# Fitting a Nanobody Loop to a Strand, a Histidine Patch and a Polar Rim

How does one small protein hold a surface that is greasy in one place and polar a few residues away? That is the problem posed by the target here, an NFACT RNA-binding domain-containing protein from a viral metagenome, whose sequence may be a single domain of it. The binder is a nanobody. Every structure below is a computer model, and whether a change helps or hurts is likewise read from a structure predictor's view of the interface, not from a laboratory measurement.

Target sequence: MSYKTEIKCIRGQNIIFYIGKCAAGNFDIIDLAEENDIWFHISNESSAHVIASIPENTDKKELKYIIKQGAILCKQHSRYKTSKQSTTIVFTKVKHVTKTTIPGTVIISEEKVVHI

Starting nanobody: QVQLVESGGGSVQAGGSLRLSCAASGRSFSNNVMAWFRQAPGKERENVAVILPGDGSTYYAESVKGRFTISRDNAKNTVYLQMNSLKPEDTAVYYCAAPKDGYDGGSDYLSIAYWGQGTQVTVSS

Predicted complex (target, then binder):
Amino acid sequence: MSYKTEIKCIRGQNIIFYIGKCAAGNFDIIDLAEENDIWFHISNESSAHVIASIPENTDKKELKYIIKQGAILCKQHSRYKTSKQSTTIVFTKVKHVTKTTIPGTVIISEEKVVHI
Amino acid sequence: QVQLVESGGGSVQAGGSLRLSCAASGRSFSNNVMAWFRQAPGKERENVAVILPGDGSTYYAESVKGRFTISRDNAKNTVYLQMNSLKPEDTAVYYCAAPKDGYDGGSDYLSIAYWGQGTQVTVSS
Repeated sequence: MSYKTEIKCIRGQNIIFYIGKCAAGNFDIIDLAEENDIWFHISNESSAHVIASIPENTDKKELKYIIKQGAILCKQHSRYKTSKQSTTIVFTKVKHVTKTTIPGTVIISEEKVVHI
Repeated sequence: QVQLVESGGGSVQAGGSLRLSCAASGRSFSNNVMAWFRQAPGKERENVAVILPGDGSTYYAESVKGRFTISRDNAKNTVYLQMNSLKPEDTAVYYCAAPKDGYDGGSDYLSIAYWGQGTQVTVSS
């Protein structure tokens, strides 16, 4: 399969995460996403792309928990899954993610980081 | 201060050719991925072509393969887009783009830090 779906219960709400398994999957999950969903990636390396499906009317507090879980999933599906060192995860809204002509490679803007 | 300045745009009839240039200044981009994008009226900006550092591998949007060629001249810190067999659908503002310092294509995302102001290409039927 080109991508994986995982569901996590976060503060009583089921949140859907898509995880790209290959170049095609990294593009396919962008096509599934809405513009305010959140995209995640390991900073400055090749890695699986992760997208969190963000429910409408998600407040700032809930979003922080969802972002933390998305970053954890991104690390878990990377070469750093067992590392005790802090891993820098880049994230941004899907509306700031654009496919390139390089398969599986995207352009991003408005990115933020979290360390886990 | 980094600047990217596009030139070479204009109006041509379908079937014609144009060569765009992107002169970069402020630092060398010889070890960076460089890219061309375009944005047609009412459409989202799309990647048209990418050139990697090192071996100079190139990638193209399906809509321009065989017609457009990206190239670079590292001595001039300049990227080119040769556009042949132009179609009205190629009408757009064309932008040169460059990533943050140090990006060499080893990651499968690009954080674009620099955009040119764009150059208009208009292809009439």

Residues are numbered sequentially along each chain, not by an antibody scheme.

The target's site centers on strands. W39, V90, I107 and I108 offer hydrophobic surface, H41 and H49 offer polar rings, and V106 and I108 have backbone groups open to pairing. Around them lie a polar loop (N44, E45, S46), a second loop running from T100 to T105, and the acidic E111.

In the starting nanobody, CDR3 does most of the work. Y109 sits on target W39, H41 and I108, and D108 hydrogen-bonds to H41 and H49. L110 lies on T105 and I107, while the backbones of D108 and L110 pair with the strand. S107 meets N44 and E45, K100 forms a salt bridge with E111, and S111 hydrogen-bonds to E111. Framework residue N47 and CDR2 residues V50 and Y59 cover the T100 to P103 stretch.

## Y109->E

Y109->E appears to impair predicted binding to the target. In CDR3, Y109 packs on target W39, H41 and I108, and its side chain hydrogen-bonds to the backbone of N44. E109 keeps that hydrogen bond but packs only on H41, and the salt bridge between binder K100 and target E111 disappears. A likely reason is that a charged, non-aromatic side chain suits the greasy surface of W39 and I108 poorly. The starting design stays the best so far.

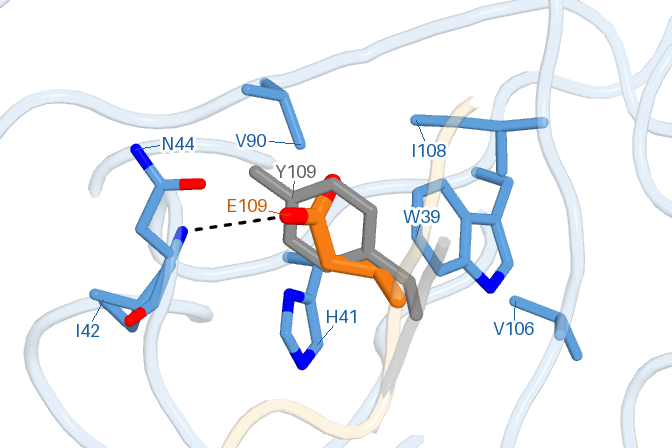
Close-up of Y109->E, with the old side chain in gray, the new one in orange and target residues, including W39, H41, N44 and I108, in blue. The close-ups each come from a single predicted structure, whose polar contacts are dashed; only those that persist from model to model count as bonds in the text.

## G106->S and L110->F

In simulations of the complex with the target, the variant with G106->S and L110->F is predicted to bind more favorably than the best design so far. Both replacements are in CDR3. Residue 106 stays at the margin, near target S46. L110 packs on T105 and I107; F110 keeps both contacts, keeps its backbone pairing with V106 and I108, and adds T100. The larger aromatic ring probably covers more of this surface, though the pair cannot be separated. S106 and F110 are carried forward.

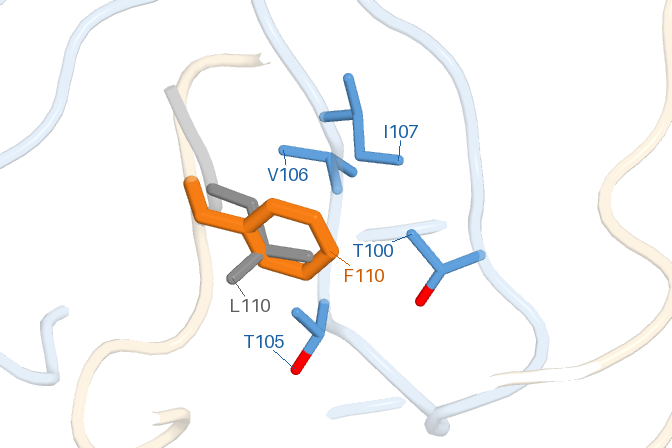
Close-up of L110->F beside target residues T100, T105, V106 and I107.

## S28->T and F29->L

With S28->T and F29->L in place, the binder is predicted to bind the target more readily. Both positions are in CDR1, and neither the old side chains nor the new ones hold a steady contact with the target. The contacts therefore don't explain the gain, and nothing shows which replacement matters. T28 and L29 are carried forward.

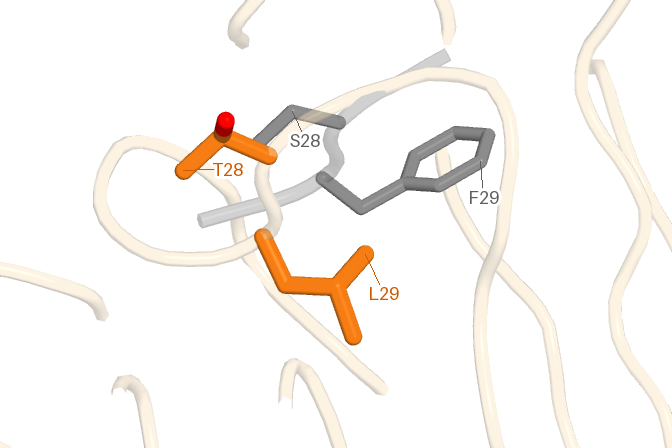
Close-up of S28->T and F29->L, with no target residue close enough to be drawn.

## P99->L

As long as P99->L is included, the binder is expected to underperform the best design so far. P99, early in CDR3, has no steady target contact, whereas L99 packs on target I107. Elsewhere, S107 loses its hydrogen bond to the backbone of E45, and F110 loses its contact with T100. One added hydrophobic contact seems not to repay those losses. P99 stays.

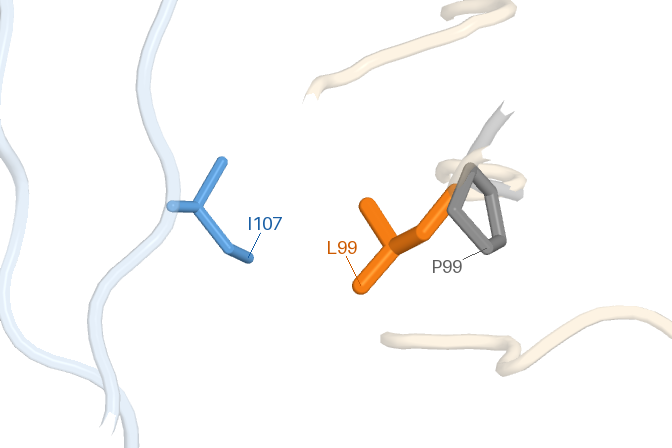
Close-up of P99->L beside target residue I107.

## Y103->D

Y103->D appears to impair predicted binding to the target. Y103 is a CDR3 residue that only grazes target T105, and D103 makes no steady contact at all. The surroundings shift both ways: Y109 gains V106 but loses S43, I112 gains backbone pairing with I108, and S107 loses its hydrogen bond to the backbone of E45. Trading a large aromatic side chain for a small charged one may disturb the loop, but the contacts give no clear verdict. Y103 stays.

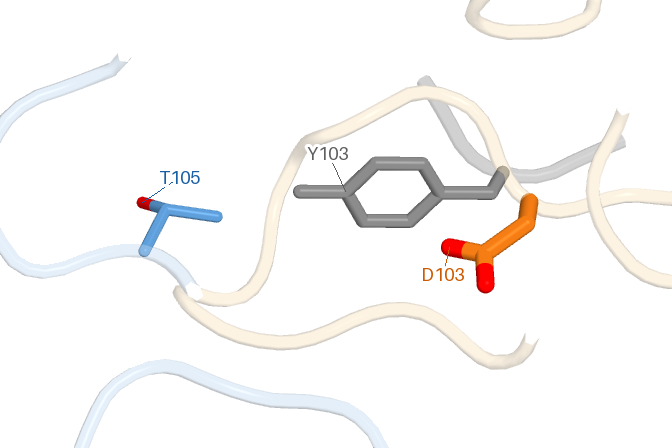
Close-up of Y103->D beside target residue T105.

## P53->G

In simulations of the complex with the target, the P53->G variant is predicted to bind more favorably than the best design so far. This CDR2 position has no steady target contact before or after. At a distance, D108 now packs on H49, while the salt bridge from K100 to E111 is lost. That exchange doesn't account for the improvement, so the cause remains open. G53 is carried forward.

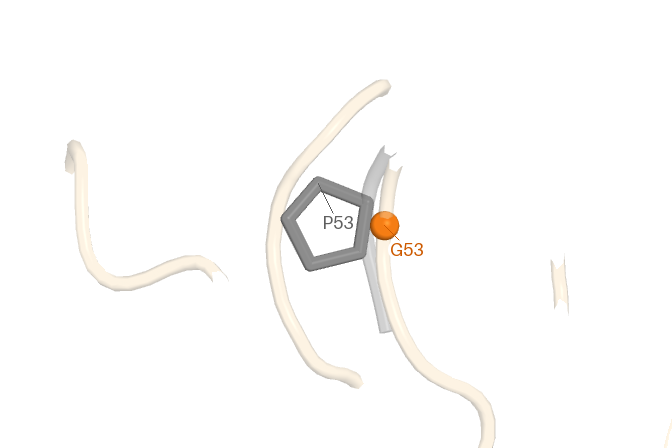
Close-up of P53->G, with no target residue close enough to be drawn.

## P99->L, now alongside G53

With P99->L made again, this time on the design carrying G53, the binder is predicted to bind the target far less readily. L99 once more packs on target I107. S106 gains backbone pairing with S46, Y109 gains V106 and F110 gains I102. Against this, Y59 loses P103, Y109 loses N44, and S107 again loses its hydrogen bond to the backbone of E45. That last loss is common to both tests of L99 and may contribute, but it hardly explains so large a drop. P99 stays.

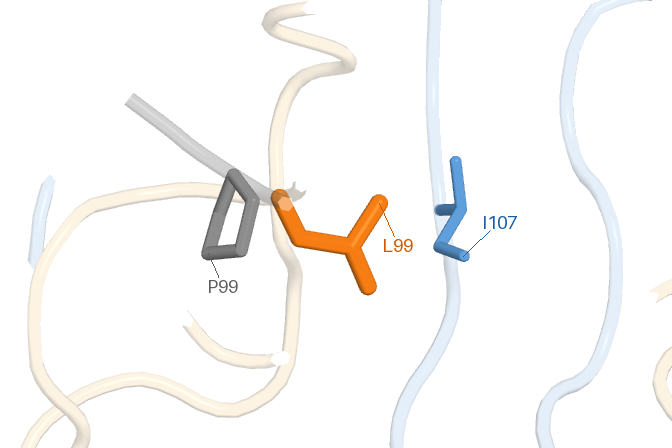
Close-up of P99->L in the G53 design, beside target residue I107.

## D101->N

As long as D101->N is included, the binder is expected to fall far behind the best design so far. Neither D101 nor N101, both in CDR3, holds a steady target contact. Y109 gains V106, and S111 loses its hydrogen bond to the backbone of I108. The replacement removes a negative charge at nearly constant size, so that charge may matter within the binder itself, but the contacts don't show how. D101 stays.

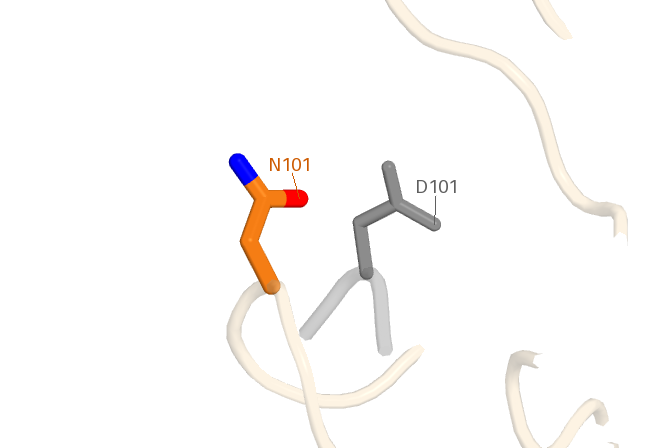
Close-up of D101->N, with no target residue close enough to be drawn.

## S107->Y and S111->K

The pair S107->Y and S111->K appears to improve predicted binding to the target. S107 packs on target N44 and E45 and hydrogen-bonds to the backbone of E45. Y107 gives up that bond, but hydrogen-bonds to N44 and also reaches S46. S111 hydrogen-bonds to E111 and to the backbone of I108; K111 instead packs on both residues and forms a salt bridge with E111. D108 gains a hydrogen bond to N26 and loses its packing on H49, while Y109 gains a hydrogen bond to N44. Wider reach at 107 and opposite charge at 111 both fit the gain, but their shares are unknown. Y107 and K111 are carried forward.

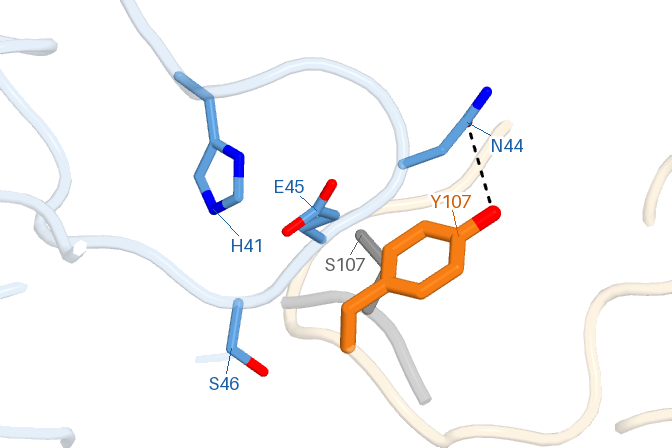
Close-up of S107->Y beside target residues H41, N44, E45 and S46.

## Y109->I and F110->S

In simulations of the complex with the target, the variant with Y109->I and F110->S is predicted to bind far less favorably than the best design so far. Y109 now packs on W39, H41, N44, V90 and I108 of the target, and F110 on T100, T105 and I107. With both replaced, the model no longer settles on a reliable placement, so there are no new contacts to interpret. Losing two neighboring aromatic rings is a plausible cause. Y109 and F110 stay.

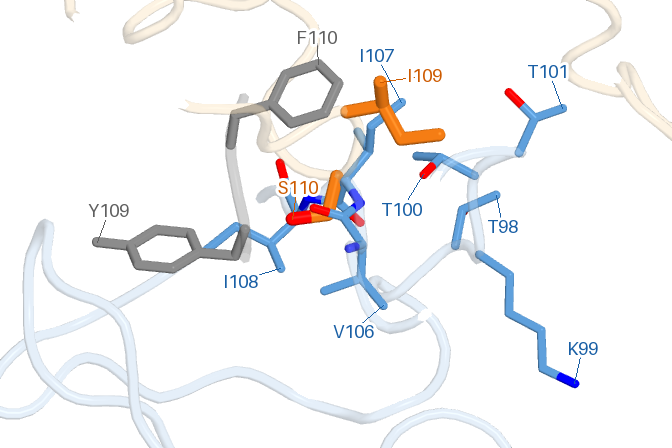
Close-up of Y109->I and F110->S, laid onto the earlier design's pose, near target residues T100, V106, I107 and I108.

## Y107->R and F110->L

With Y107->R and F110->L in place, the binder is predicted to bind the target far less readily. R107 still packs on target N44 and E45 but loses S46 and the hydrogen bond to N44. L110 keeps its backbone pairing and I107 but loses T100 and T105. D108 gains S46 and H49 while losing hydrogen bonds to N26 and H41, and the backbone of S106 lets go of S46. Arginine's charge might seem suited to E45, yet no salt bridge appears in the model. Y107 and F110 stay.

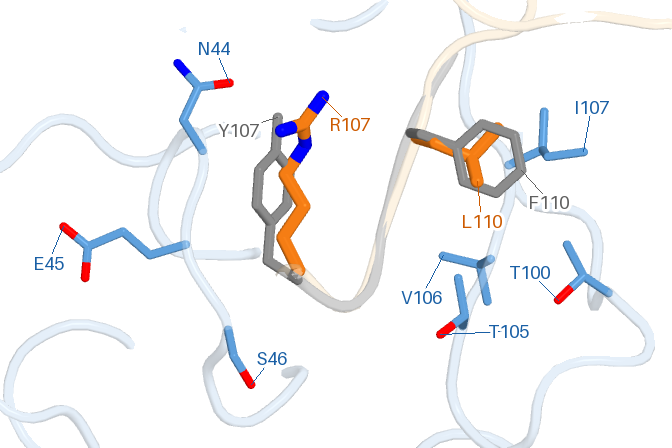
Close-up of Y107->R and F110->L beside target residues N44, E45, S46, T105 and I107.

## Y107->S and F110->L

As long as Y107->S and F110->L are included, the binder is expected to underperform the best design so far. S107 recovers a hydrogen bond to the backbone of E45, but loses the one to N44 and the contact with S46. L110 again gives up T100 and T105. Hydrogen bonds from D108 to N26 and from the S106 backbone to S46 also go. Two smaller side chains probably cover less of the target. Y107 and F110 stay.

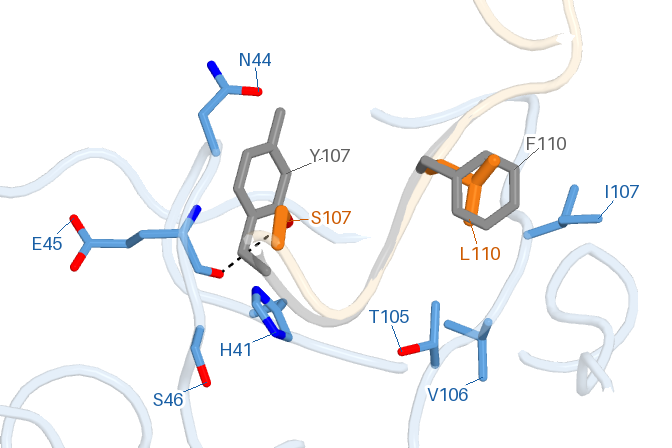
Close-up of Y107->S and F110->L beside target residues N44, E45, S46, T105 and I107.

## D108->N and Y109->V

The pair D108->N and Y109->V appears to impair predicted binding to the target severely. N108 keeps its hydrogen bonds to H41 and H49 and gains one to the backbone of S47, but loses N26. V109 still packs on W39, H41 and I108 and adds V106, yet it loses V90, N44 and both hydrogen bonds to N44. Valine is smaller and has no polar group to replace those bonds, which may be part of the cause. D108 and Y109 stay.

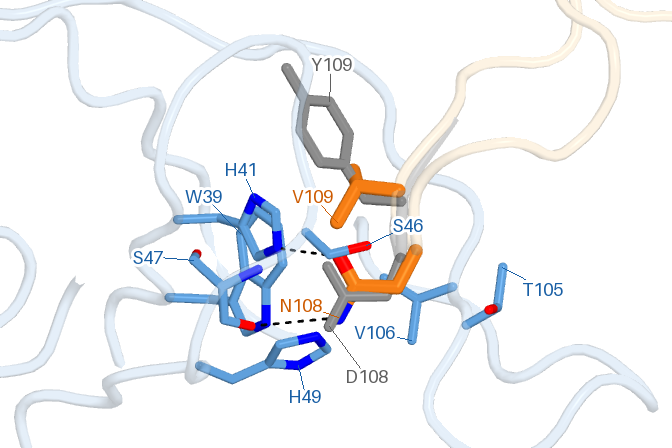
Close-up of D108->N and Y109->V beside target residues W39, H41, S46, S47 and H49.

## Y109->W and F110->H

In simulations of the complex with the target, the variant with Y109->W and F110->H is predicted to bind far less favorably than the best design so far. Again the model finds no dependable placement, so the new contacts can't be read. W109 is aromatic but bulkier than tyrosine and lacks its hydroxyl; H110 is more polar than phenylalanine on a largely greasy patch. Either could be at fault. Y109 and F110 stay.

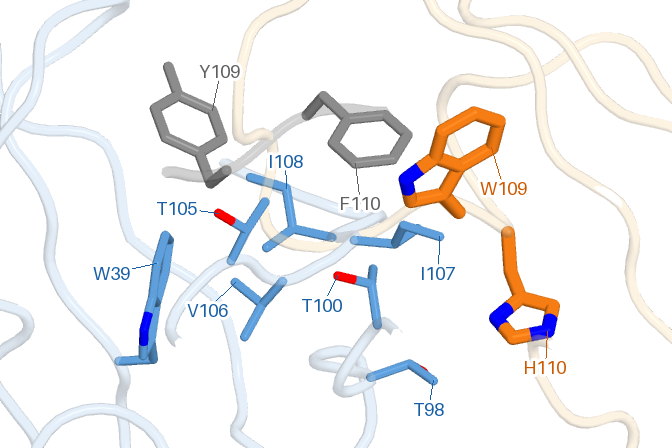
Close-up of Y109->W and F110->H, laid onto the earlier design's pose, near target residues W39, T100, T105 and I107.

## Y107->L and F110->L

With Y107->L and F110->L in place, the binder is predicted to bind the target less readily. L107 packs on target N44 and E45 but cannot hydrogen-bond through its side chain, and it loses S46. L110 loses T100 and T105 as before. D108 gains S46 but loses N26 and T105, and Y109 loses its hydrogen bond to the N44 side chain. A purely greasy residue seems a poor match for the polar loop. Y107 and F110 stay.

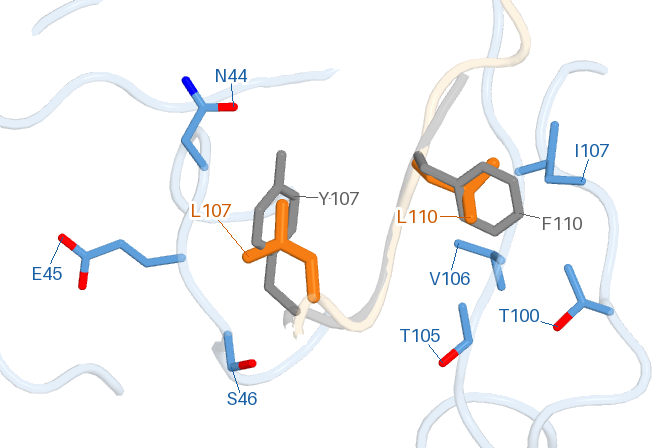
Close-up of Y107->L and F110->L beside target residues N44, E45, S46, T105 and I107.

## The best design overall

The best design is the one that carries T28, L29, G53, S106, Y107, F110 and K111. It is predicted to bind far better than the starting nanobody, and its modelled interface is confident.

Final nanobody: QVQLVESGGGSVQAGGSLRLSCAASGRTLSNNVMAWFRQAPGKERENVAVILGGDGSTYYAESVKGRFTISRDNAKNTVYLQMNSLKPEDTAVYYCAAPKDGYDGSYDYFKIAYWGQGTQVTVSS

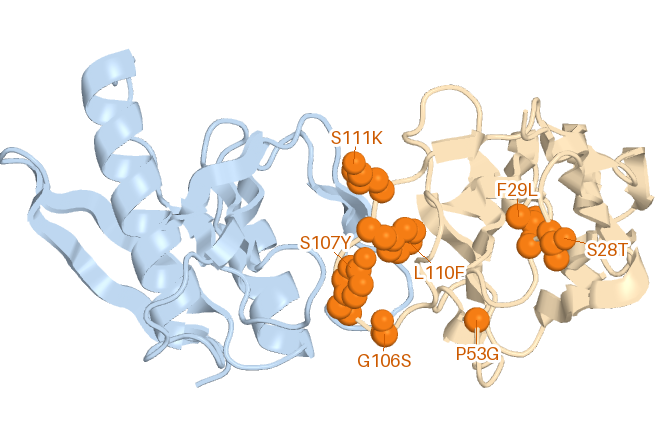
The whole final complex, with the target in pale blue, the binder in pale orange and the side chains that differ from the start as orange spheres.

## What this target wants from a binder

The predictions favor a CDR3 whose neighboring side chains each match a different part of the site. Position 109 wants tyrosine, which combines an aromatic face for W39, H41 and I108 with hydrogen bonding to N44. Glutamate alone weakens the predicted interface, and isoleucine, valine and tryptophan all fare far worse in the predictions, each in company with a second replacement.

Position 110 appears to want phenylalanine over T100, T105 and I107. Leucine, serine and histidine all accompany poorer predictions, though never as the only change. Position 107, facing N44, E45 and S46, seems to want a side chain that is both large and polar, such as tyrosine. With the same F110->L partner, arginine fares worse than serine or leucine, so positive charge looks unhelpful there despite E45.

Position 108 is best left as aspartate, which meets N26, H41 and H49, although asparagine is tested only together with Y109->V. At 111, lysine suits the acidic E111, with its credit shared with Y107.

Contacts are not the whole story. P99 and D101 touch nothing steadily, yet replacing either one costs a good deal in the predictions, while the gains at 28, 29 and 53 come without direct contact. The predictions favor keeping P99, D101 and Y103, and avoiding charged or undersized side chains where the aromatic residues meet the strand.